# Side-chain swaps in a minibinder against a Bacillus thymidylate kinase-like protein

The target is a thymidylate kinase-like domain-containing protein from Bacillus.

Target sequence: MLIILEGARGTGKSSVAYKLRQRLKHSTLINPTGFHEDEEEGFNKICNYYDGMFDLLHKWKAKMNGYTTILDRFFPTEMVFSSMYKGYDFHQKFKSLCKLLPTLDDNIYIFFFTASDKGILKERLKRDKIPFGKVEESVEESLKQQDTYHKCIDELKIHIDCNSERSVKLIEIDTTHMKQEEVNEFVIRHIKKE

Starting binder: MSEEDEEFYREVLRRLLAILEELKAKLRRAYAKYYGGEEIPPGENPEDYPLVDDLEIAKVRRQIKVTRETIRHVREEMQ

Predicted complex (target, then binder):
């Protein structure tokens, strides 16, 4: 099983990643993001890294039956961050990776975490030790990221639906009025239905 | 941990170690190509070689890093 967790800061995503690793037998957590590459040369490096991750996950599918891989973000996050912060266009690569995604596992979950209330986002982002004078900027930045995530995830959903990909399940979760434990249990219930 | 769980993790670890050896061999070939066919001396770990500006080397190094992290996690579960 492959589990992909996507969402902006303040949505509860990272706490779910940690909890899933503890609660799921025969699992590991991987953070396949964090390339601070930019410009045309940076684009080639980023594409090469995601191609390498796909190659690796294909080897794991072939050789590690029954093992669960948990990805704390994946290539949808690169689409979001490149479109907002970088000088290159990742969109064609993103579309190519969307088409390849169903080949990574026979059972793929994508959980998309959102939070729609600025007040709740502000409270959650304060835990990240953001300087007092920058909390409002961080809330607005998280909301912009979330809007970009929505566009990215909607495009991914079109690829899944148009190709009738039954191996990929996309689940959106608004965590605004949920306690972290409720978010964790919601995710675990969806996975254990299988 | 049950005996079934221990056997499962032992099998997974064996397969991960086999994948790691394949990736190390791939890294050796990538360095040989980068240095114009000069092979890494026997007994040297290709992972200890300099980081260079080469896409194949960078890709394989990331694959090795992720595989080693996963091996570490599996070993922790077996304790």
């Amino acid at each position: 099983m492959l589990i992909i967790l996507e969402g902006a800061r303040g949505t509860g995503k990272s706490s779910v990643a940690y909890k899933l690793r503890q609660r799921l037998k025969h699992s590991t957590l991987i953070n396949p993001t964090g390339f601070h590459e930019d410009e045309e040369e940076g684009f080639n490096k980023i594409c090469n890294y995601y191609d390498g991750m796909f190659d690796l996950l294909h080897k794991w599918k072939a050789k590690m039956n029954g093992y669960t891989t948990i990805l704390d973000r994946f290539f949808p996050t690169e689409m979001v961050f490149s479109s907002m912060y970088k000088g290159y266009d990742f969109h064609q690569k993103f579309k190519s990776l969307c088409k390849l995604l169903p080949t990574l596992d026979d059972n793929i979950y994508i959980f998309f975490f959102t939070a729609s209330d600025k007040g709740i986002l502000k409270e959650r982002l304060k835990r990240d030790k953001i300087p007092f004078g920058k909390v409002e900027e961080s809330v607005e930045e998280s909301l912009k990221q979330q809007d970009t995530y929505h566009k990215c995830i909607d495009e991914l959903k079109i690829h899944i639906d148009c190709n009738s990909e039954r191996s990929v399940k996309l689940i959106e979760i608004d965590t605004t009025h949920m306690k972290q434990e409720e978010v964790n249990e919601f995710v675990i219930r969806h996975i254990k239905k299988e | 941990m049950s005996e079934e769980d221990e056997e499962f993790y032992r099998e997974v670890l064996r397969r991960l170690l086999a994948i790691l050896e394949e990736l190390k061999a791939k890294l050796r070939r990538a360095y040989a190509k980068y240095y114009g066919g000069e092979e890494i001396p026997p007994g040297e770990n290709p992972e200890d070689y300099p980081l260079v500006d080469d896409l194949e080397i960078a890709k394989v190094r990331r694959q090795i890093k992720v595989t080693r992290e996963t091996i570490r996690h599996v070993r922790e579960e077996m304790q």

Every structure and outcome here is a computed prediction, untested by experiment.

## Polar contacts along the two helices

Q: True or false: the D5S+Q63D variant is predicted to outperform the starting binder.

A: False, it underperforms. The binder's Asp5 pairs with target Lys25 and hydrogen-bonds to His26, whereas Ser5 finds no steady partner. Binder position 63 leaves target Gly52 and Leu56 for Arg21 as the pose shifts. The start remains the working design, the base for each step until a variant beats it.

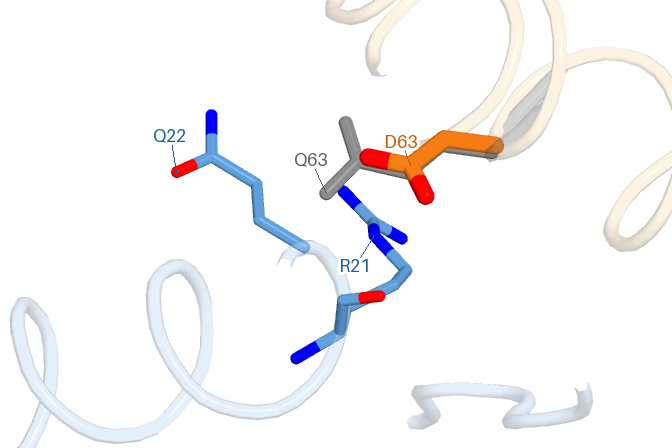
Q63D near target Arg21 and Gln22 in the new pose, with the old side chain gray, the new one orange and target residues blue. Dashes in these pictures mark polar contacts in a single prediction; the description keeps to bonds found in a majority of the models.

Q: What does Y9R+E22R do to the modelled strength of the complex?

A: It weakens it greatly, leaving no reliable pose. Binder Tyr9 normally hydrogen-bonds to the backbone of target His26, and binder Glu22 pairs with target Lys59. Arginine may turn that attraction into repulsion, though either swap could be responsible.

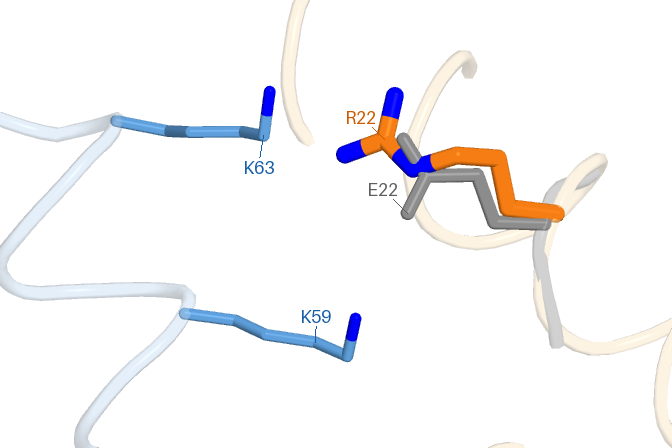
E22R overlaid on the earlier pose, beside target Lys59 and Lys63.

Q: Is R62Q+E77Y neutral for predicted binding?

A: No, it is detrimental. Binder Arg62 lies against target Phe35 and Tyr49, but the shorter glutamine reaches only Tyr49. Tyr77 rests on target Arg21, which glutamate merely grazes, while the binder's Gln63 and Val74 lose target Leu56 and Tyr67.

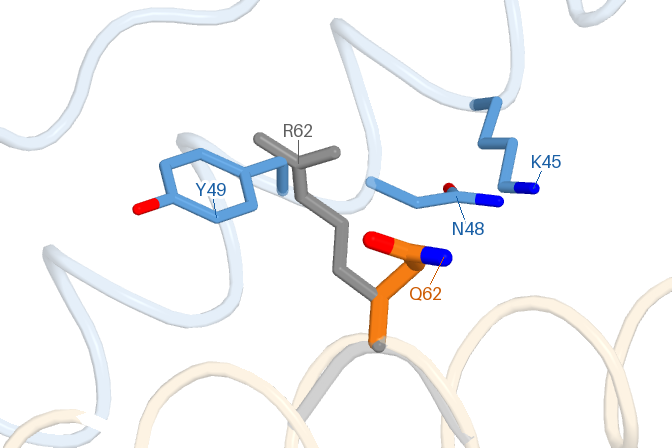
R62Q in the new pose, with target Lys45, Asn48 and Tyr49.

Q: How is H73W expected to alter recognition of the target?

A: Recognition worsens sharply, and the binder cannot be placed with confidence. Its His73 sits against target Arg21 and hydrogen-bonds to Thr28. Tryptophan is probably too bulky to preserve that arrangement.

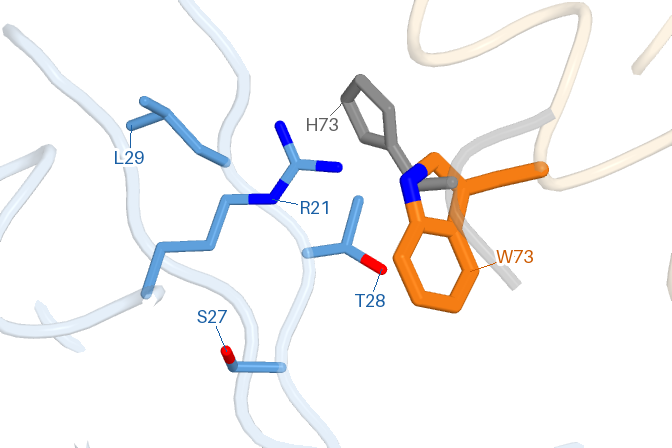
H73W among target Arg21, Ser27, Thr28 and Leu29.

## The middle of the binding face and its flanks

Q: Suppose V12F+R15W is present. Is the predicted result a poorer binder?

A: Yes, a poorer one, with an uncertain pose. In the working design, Val12 touches target Tyr67, and Arg15 hydrogen-bonds to the backbone of target Lys63. Two large rings a helical turn apart may crowd this patch.

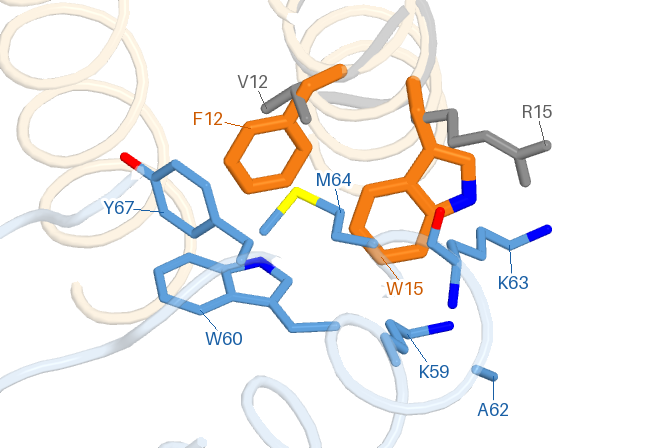
V12F and R15W overlaid on the earlier pose, near target Lys63, Met64 and Tyr67.

Q: True or false: D53L+R62H beats the working design in predicted binding.

A: False, it falls short. Leucine cannot keep the salt bridge from Asp53, in the binder's loop, to target Lys45, although it removes a like charge near target Glu41. The binder adopts a different pose, where its His62 only brushes target Tyr18, with Phe35 and Tyr49 left behind.

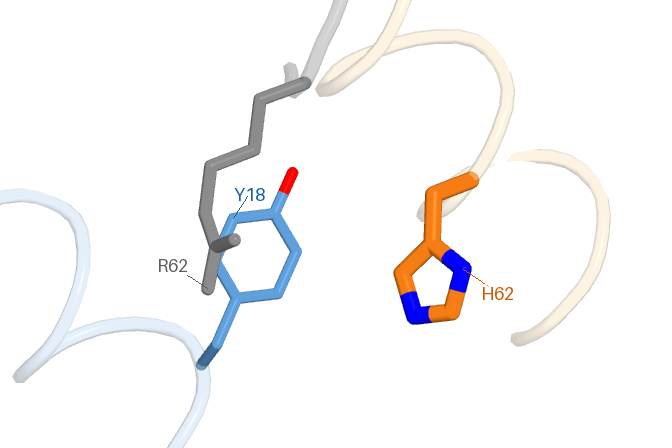
R62H in the new pose, beside target Tyr18.

Q: What does L16Y+V66I do to the computed strength of the complex?

A: It weakens it severely, and no dependable pose emerges. Binder Leu16 normally meets target Met64, while binder Val66 nestles among target Ile30, Met53, Leu56 and Trp60. Both swaps add bulk at nonpolar contacts, so a poor fit at either is plausible.

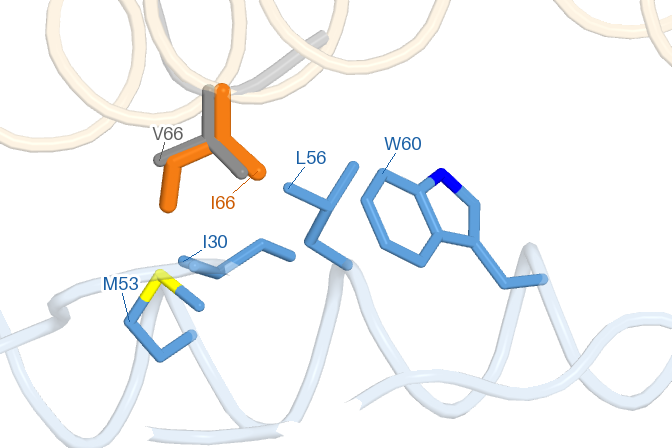
V66I overlaid on the earlier pose, among target Ile30, Met53, Leu56 and Trp60.

Q: Is I19T+H73Y neutral as far as modelled binding goes?

A: No, it is highly detrimental, and the pose is unresolved. Threonine offers less nonpolar surface than binder Ile19 presents to target Lys63. Tyrosine, like tryptophan, may be too large to reproduce binder His73's bond to target Thr28.

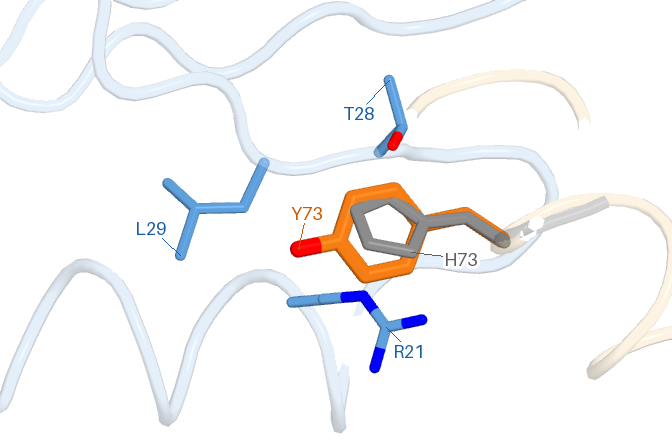
H73Y overlaid on the earlier pose, with target Arg21, Thr28 and Leu29.

Q: How does Q63H+T67V alter predicted recognition?

A: It becomes far worse, with no trustworthy pose. Binder Gln63 hydrogen-bonds to the backbone of target Gly52, which a rigid histidine ring may struggle to do. Binder Thr67 only skims target Leu56 and Trp60, but its swap could contribute too.

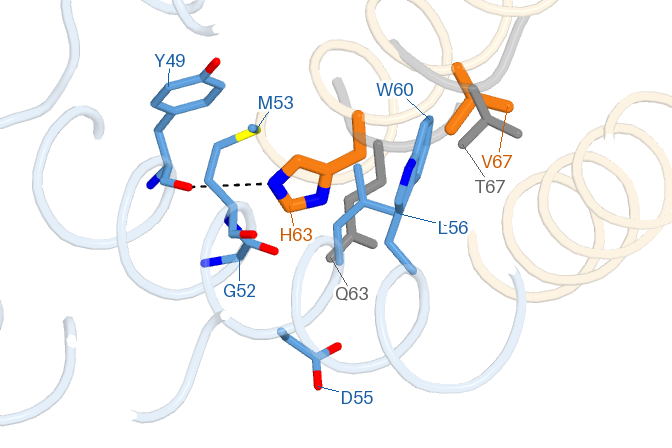
Q63H and T67V facing target Gly52, Leu56 and Trp60.

Q: Suppose the design carries F8N+L23F. Is it expected to bind more poorly?

A: Yes. Binder Phe8 covers target His26, Gly66 and Tyr67, whereas Asn8 keeps only His26. Binder Phe23 settles on target Leu56 and Lys59, where leucine hardly reaches Leu56. That gain apparently cannot offset the missing ring and lost packing on the second helix.

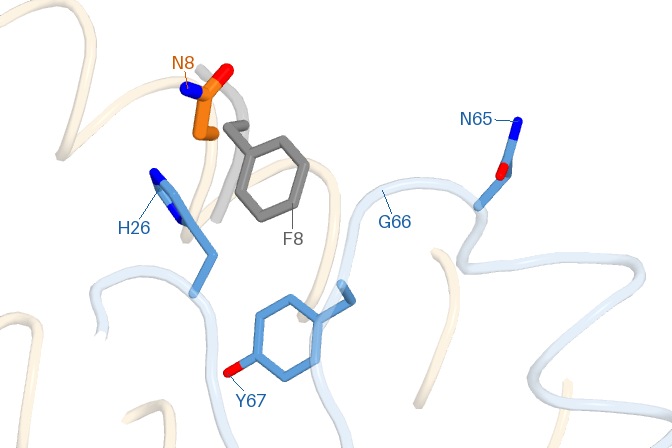
F8N beside target His26, Gly66 and Tyr67.

## Around the target's Lys25 loop and adjoining strand

Q: True or false: D5H+Q63D is predicted to bind better than the working design.

A: False, it does far worse and has no convincing pose. Histidine gives up the negative charge facing target Lys25. Aspartate at binder position 63 cannot donate glutamine's hydrogen bond to the backbone of target Gly52. Either loss might matter.

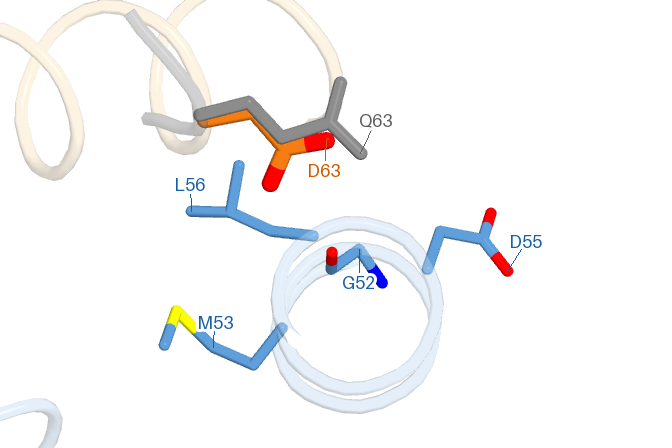
Q63D near target Gly52, Asp55 and Leu56.

Q: What does D5A alone do to the predicted strength of the complex?

A: It weakens it drastically, leaving the binder's placement in doubt. Alanine can neither pair with target Lys25 nor hydrogen-bond through its side chain to His26. This step isolates binder Asp5 and suggests those polar links matter, consistent with the serine and histidine variants.

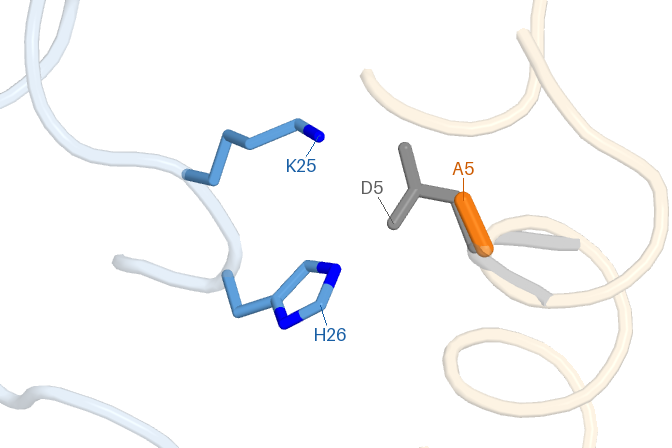
D5A overlaid on the earlier pose, beside target Lys25 and His26.

Q: Is T70S a neutral swap for computed binding?

A: No, it is very harmful, and the pose becomes unreliable. Binder Thr70 fits between target Thr28, Trp60 and Tyr67. Serine keeps the hydroxyl but lacks the methyl group, which probably fills the space between them.

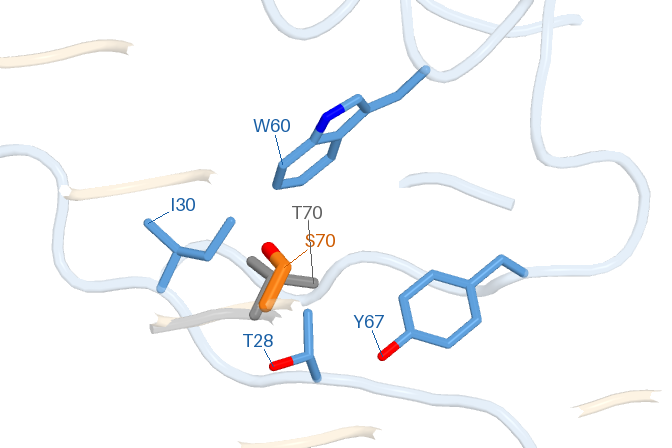
T70S overlaid on the earlier pose, among target Thr28, Trp60 and Tyr67.

## The edges of the interface

Q: How does R15E alter modelled recognition of the target?

A: Recognition improves greatly. Binder Arg15 touches target Lys63 and hydrogen-bonds to its backbone, while Glu15 gives up that bond and lies against Lys63 and Met64. A negative charge plausibly suits the nearby lysine better, but no salt bridge appears, so the contacts alone do not explain the gain. R15E joins the working design.

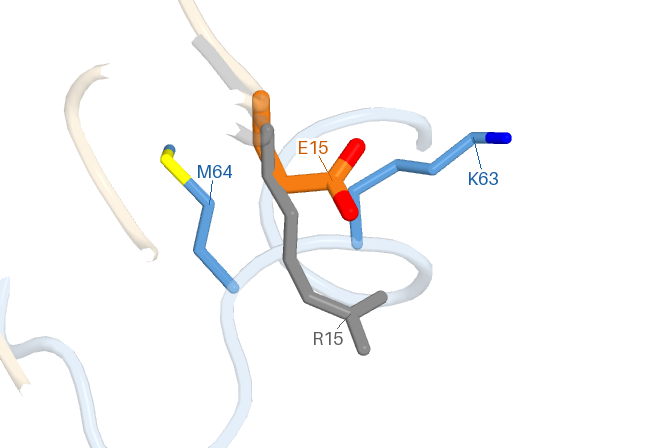
R15E beside target Lys63 and Met64.

Q: Suppose L55Q is added. Does predicted binding become poorer?

A: Yes, much poorer. Binder Leu55 leans on target Asn44 and Lys45 and makes a backbone hydrogen bond to Asn48. Glutamine hydrogen-bonds to Asn48 but loses the packing, suggesting that nonpolar bulk matters even among these polar neighbours.

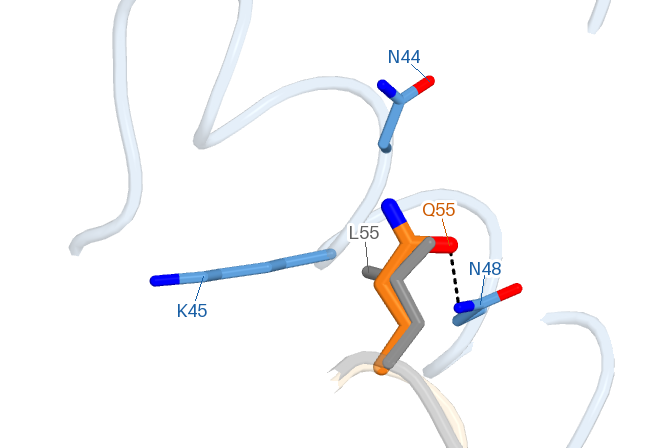
L55Q with target Asn44, Lys45 and Asn48.

Q: True or false: F8E+V74H is expected to outperform the working design.

A: False, it underperforms. Binder Glu8 trades the ring's contacts with target His26, Gly66 and Tyr67 for a hydrogen bond to His26, while binder Asp5 loses its own bond there. Binder His74, like valine, only grazes target Tyr67. As with F8N, the lost ring is the likelier cause.

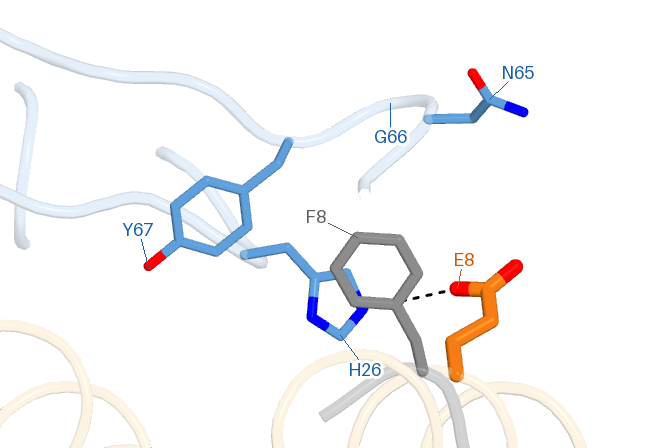
F8E near target His26, Gly66 and Tyr67.

## The surface around target Met53 and Ile30

Q: What does R62M+E69I do to the modelled strength of the complex?

A: It strengthens it. Binder Met62 gives up arginine's contact with target Phe35, keeps Tyr49 and adds Gly52 and Met53. A flexible nonpolar chain seems to suit this patch better than arginine, glutamine or histidine. Binder position 69 has no steady partner before or after, though an indirect contribution remains possible. Both swaps are kept.

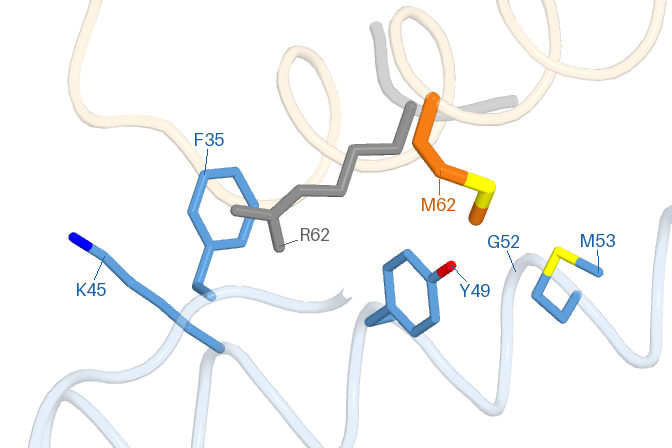
R62M among target Phe35, Tyr49, Gly52 and Met53.

Q: Is V66F+E77D neutral for predicted binding?

A: No, it is beneficial. Binder Phe66 keeps target Ile30 and exchanges valine's contacts with Leu56 and Trp60 for Asn31, Pro32 and Met53. Binder Asp77 retains glutamate's salt bridge to target Arg21. The binder's Ile69 now reaches target Ile30, and its Thr70 hydrogen-bonds to target Thr28. The ring may fill space that valine and isoleucine cannot, though neither swap is tested alone. Both are kept.

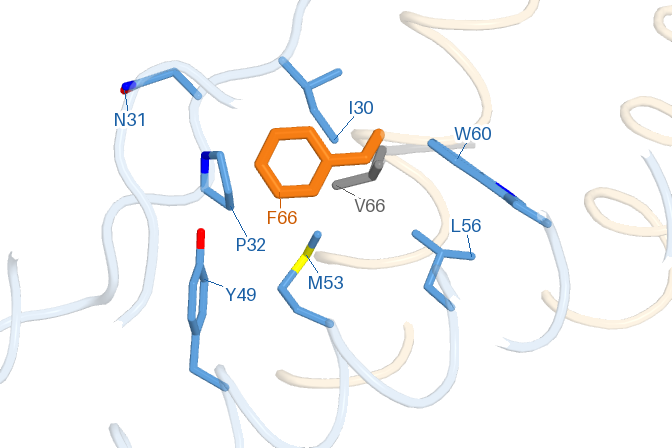
V66F among target Ile30, Asn31, Pro32 and Met53.

## The whole interface

The best design carries R15E+R62M+V66F+E69I+E77D. It has a confidently modelled interface and is predicted to bind far better than the start.

Final binder: MSEEDEEFYREVLRELLAILEELKAKLRRAYAKYYGGEEIPPGENPEDYPLVDDLEIAKVRMQIKFTRITIRHVREDMQ

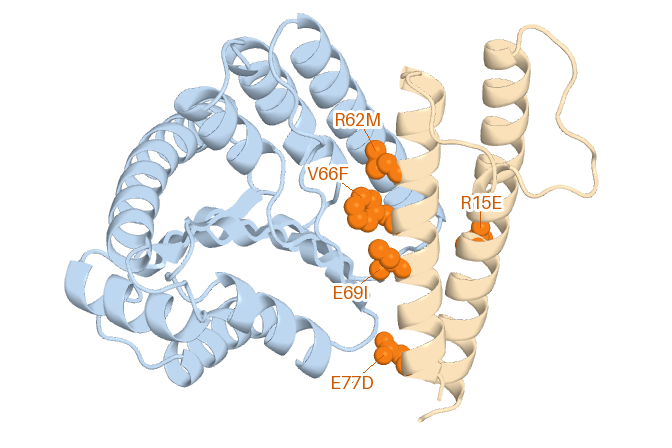
The final complex, with the target pale blue, the binder pale orange and side chains that differ from the start as orange spheres.

On the binder's second helix, the predictions favor nonpolar side chains: Leu55 against target Lys45 and Asn48, and Met62 and Phe66, each tested alongside another swap, around target Met53. They also favor precisely sized polar residues, with Gln63 at target Gly52, and Thr70 and His73 at target Thr28.

On the first helix, they favor an aromatic ring at position 8 and modest aliphatic residues at 12, 16 and 19. Around the rim, acidic binder residues suit the target's positive charges: Asp5 at Lys25, Glu15 near Lys63, Glu22 at Lys59, Asp53 at Lys45, and Glu76 and Asp77 at Arg21.

The clearest binder changes to avoid are removing Asp5's carboxylate, making Leu55 polar, trimming Thr70 and enlarging His73. Paired swaps also argue, less directly, against losing Phe8, replacing Gln63 or reversing the charge of Glu22.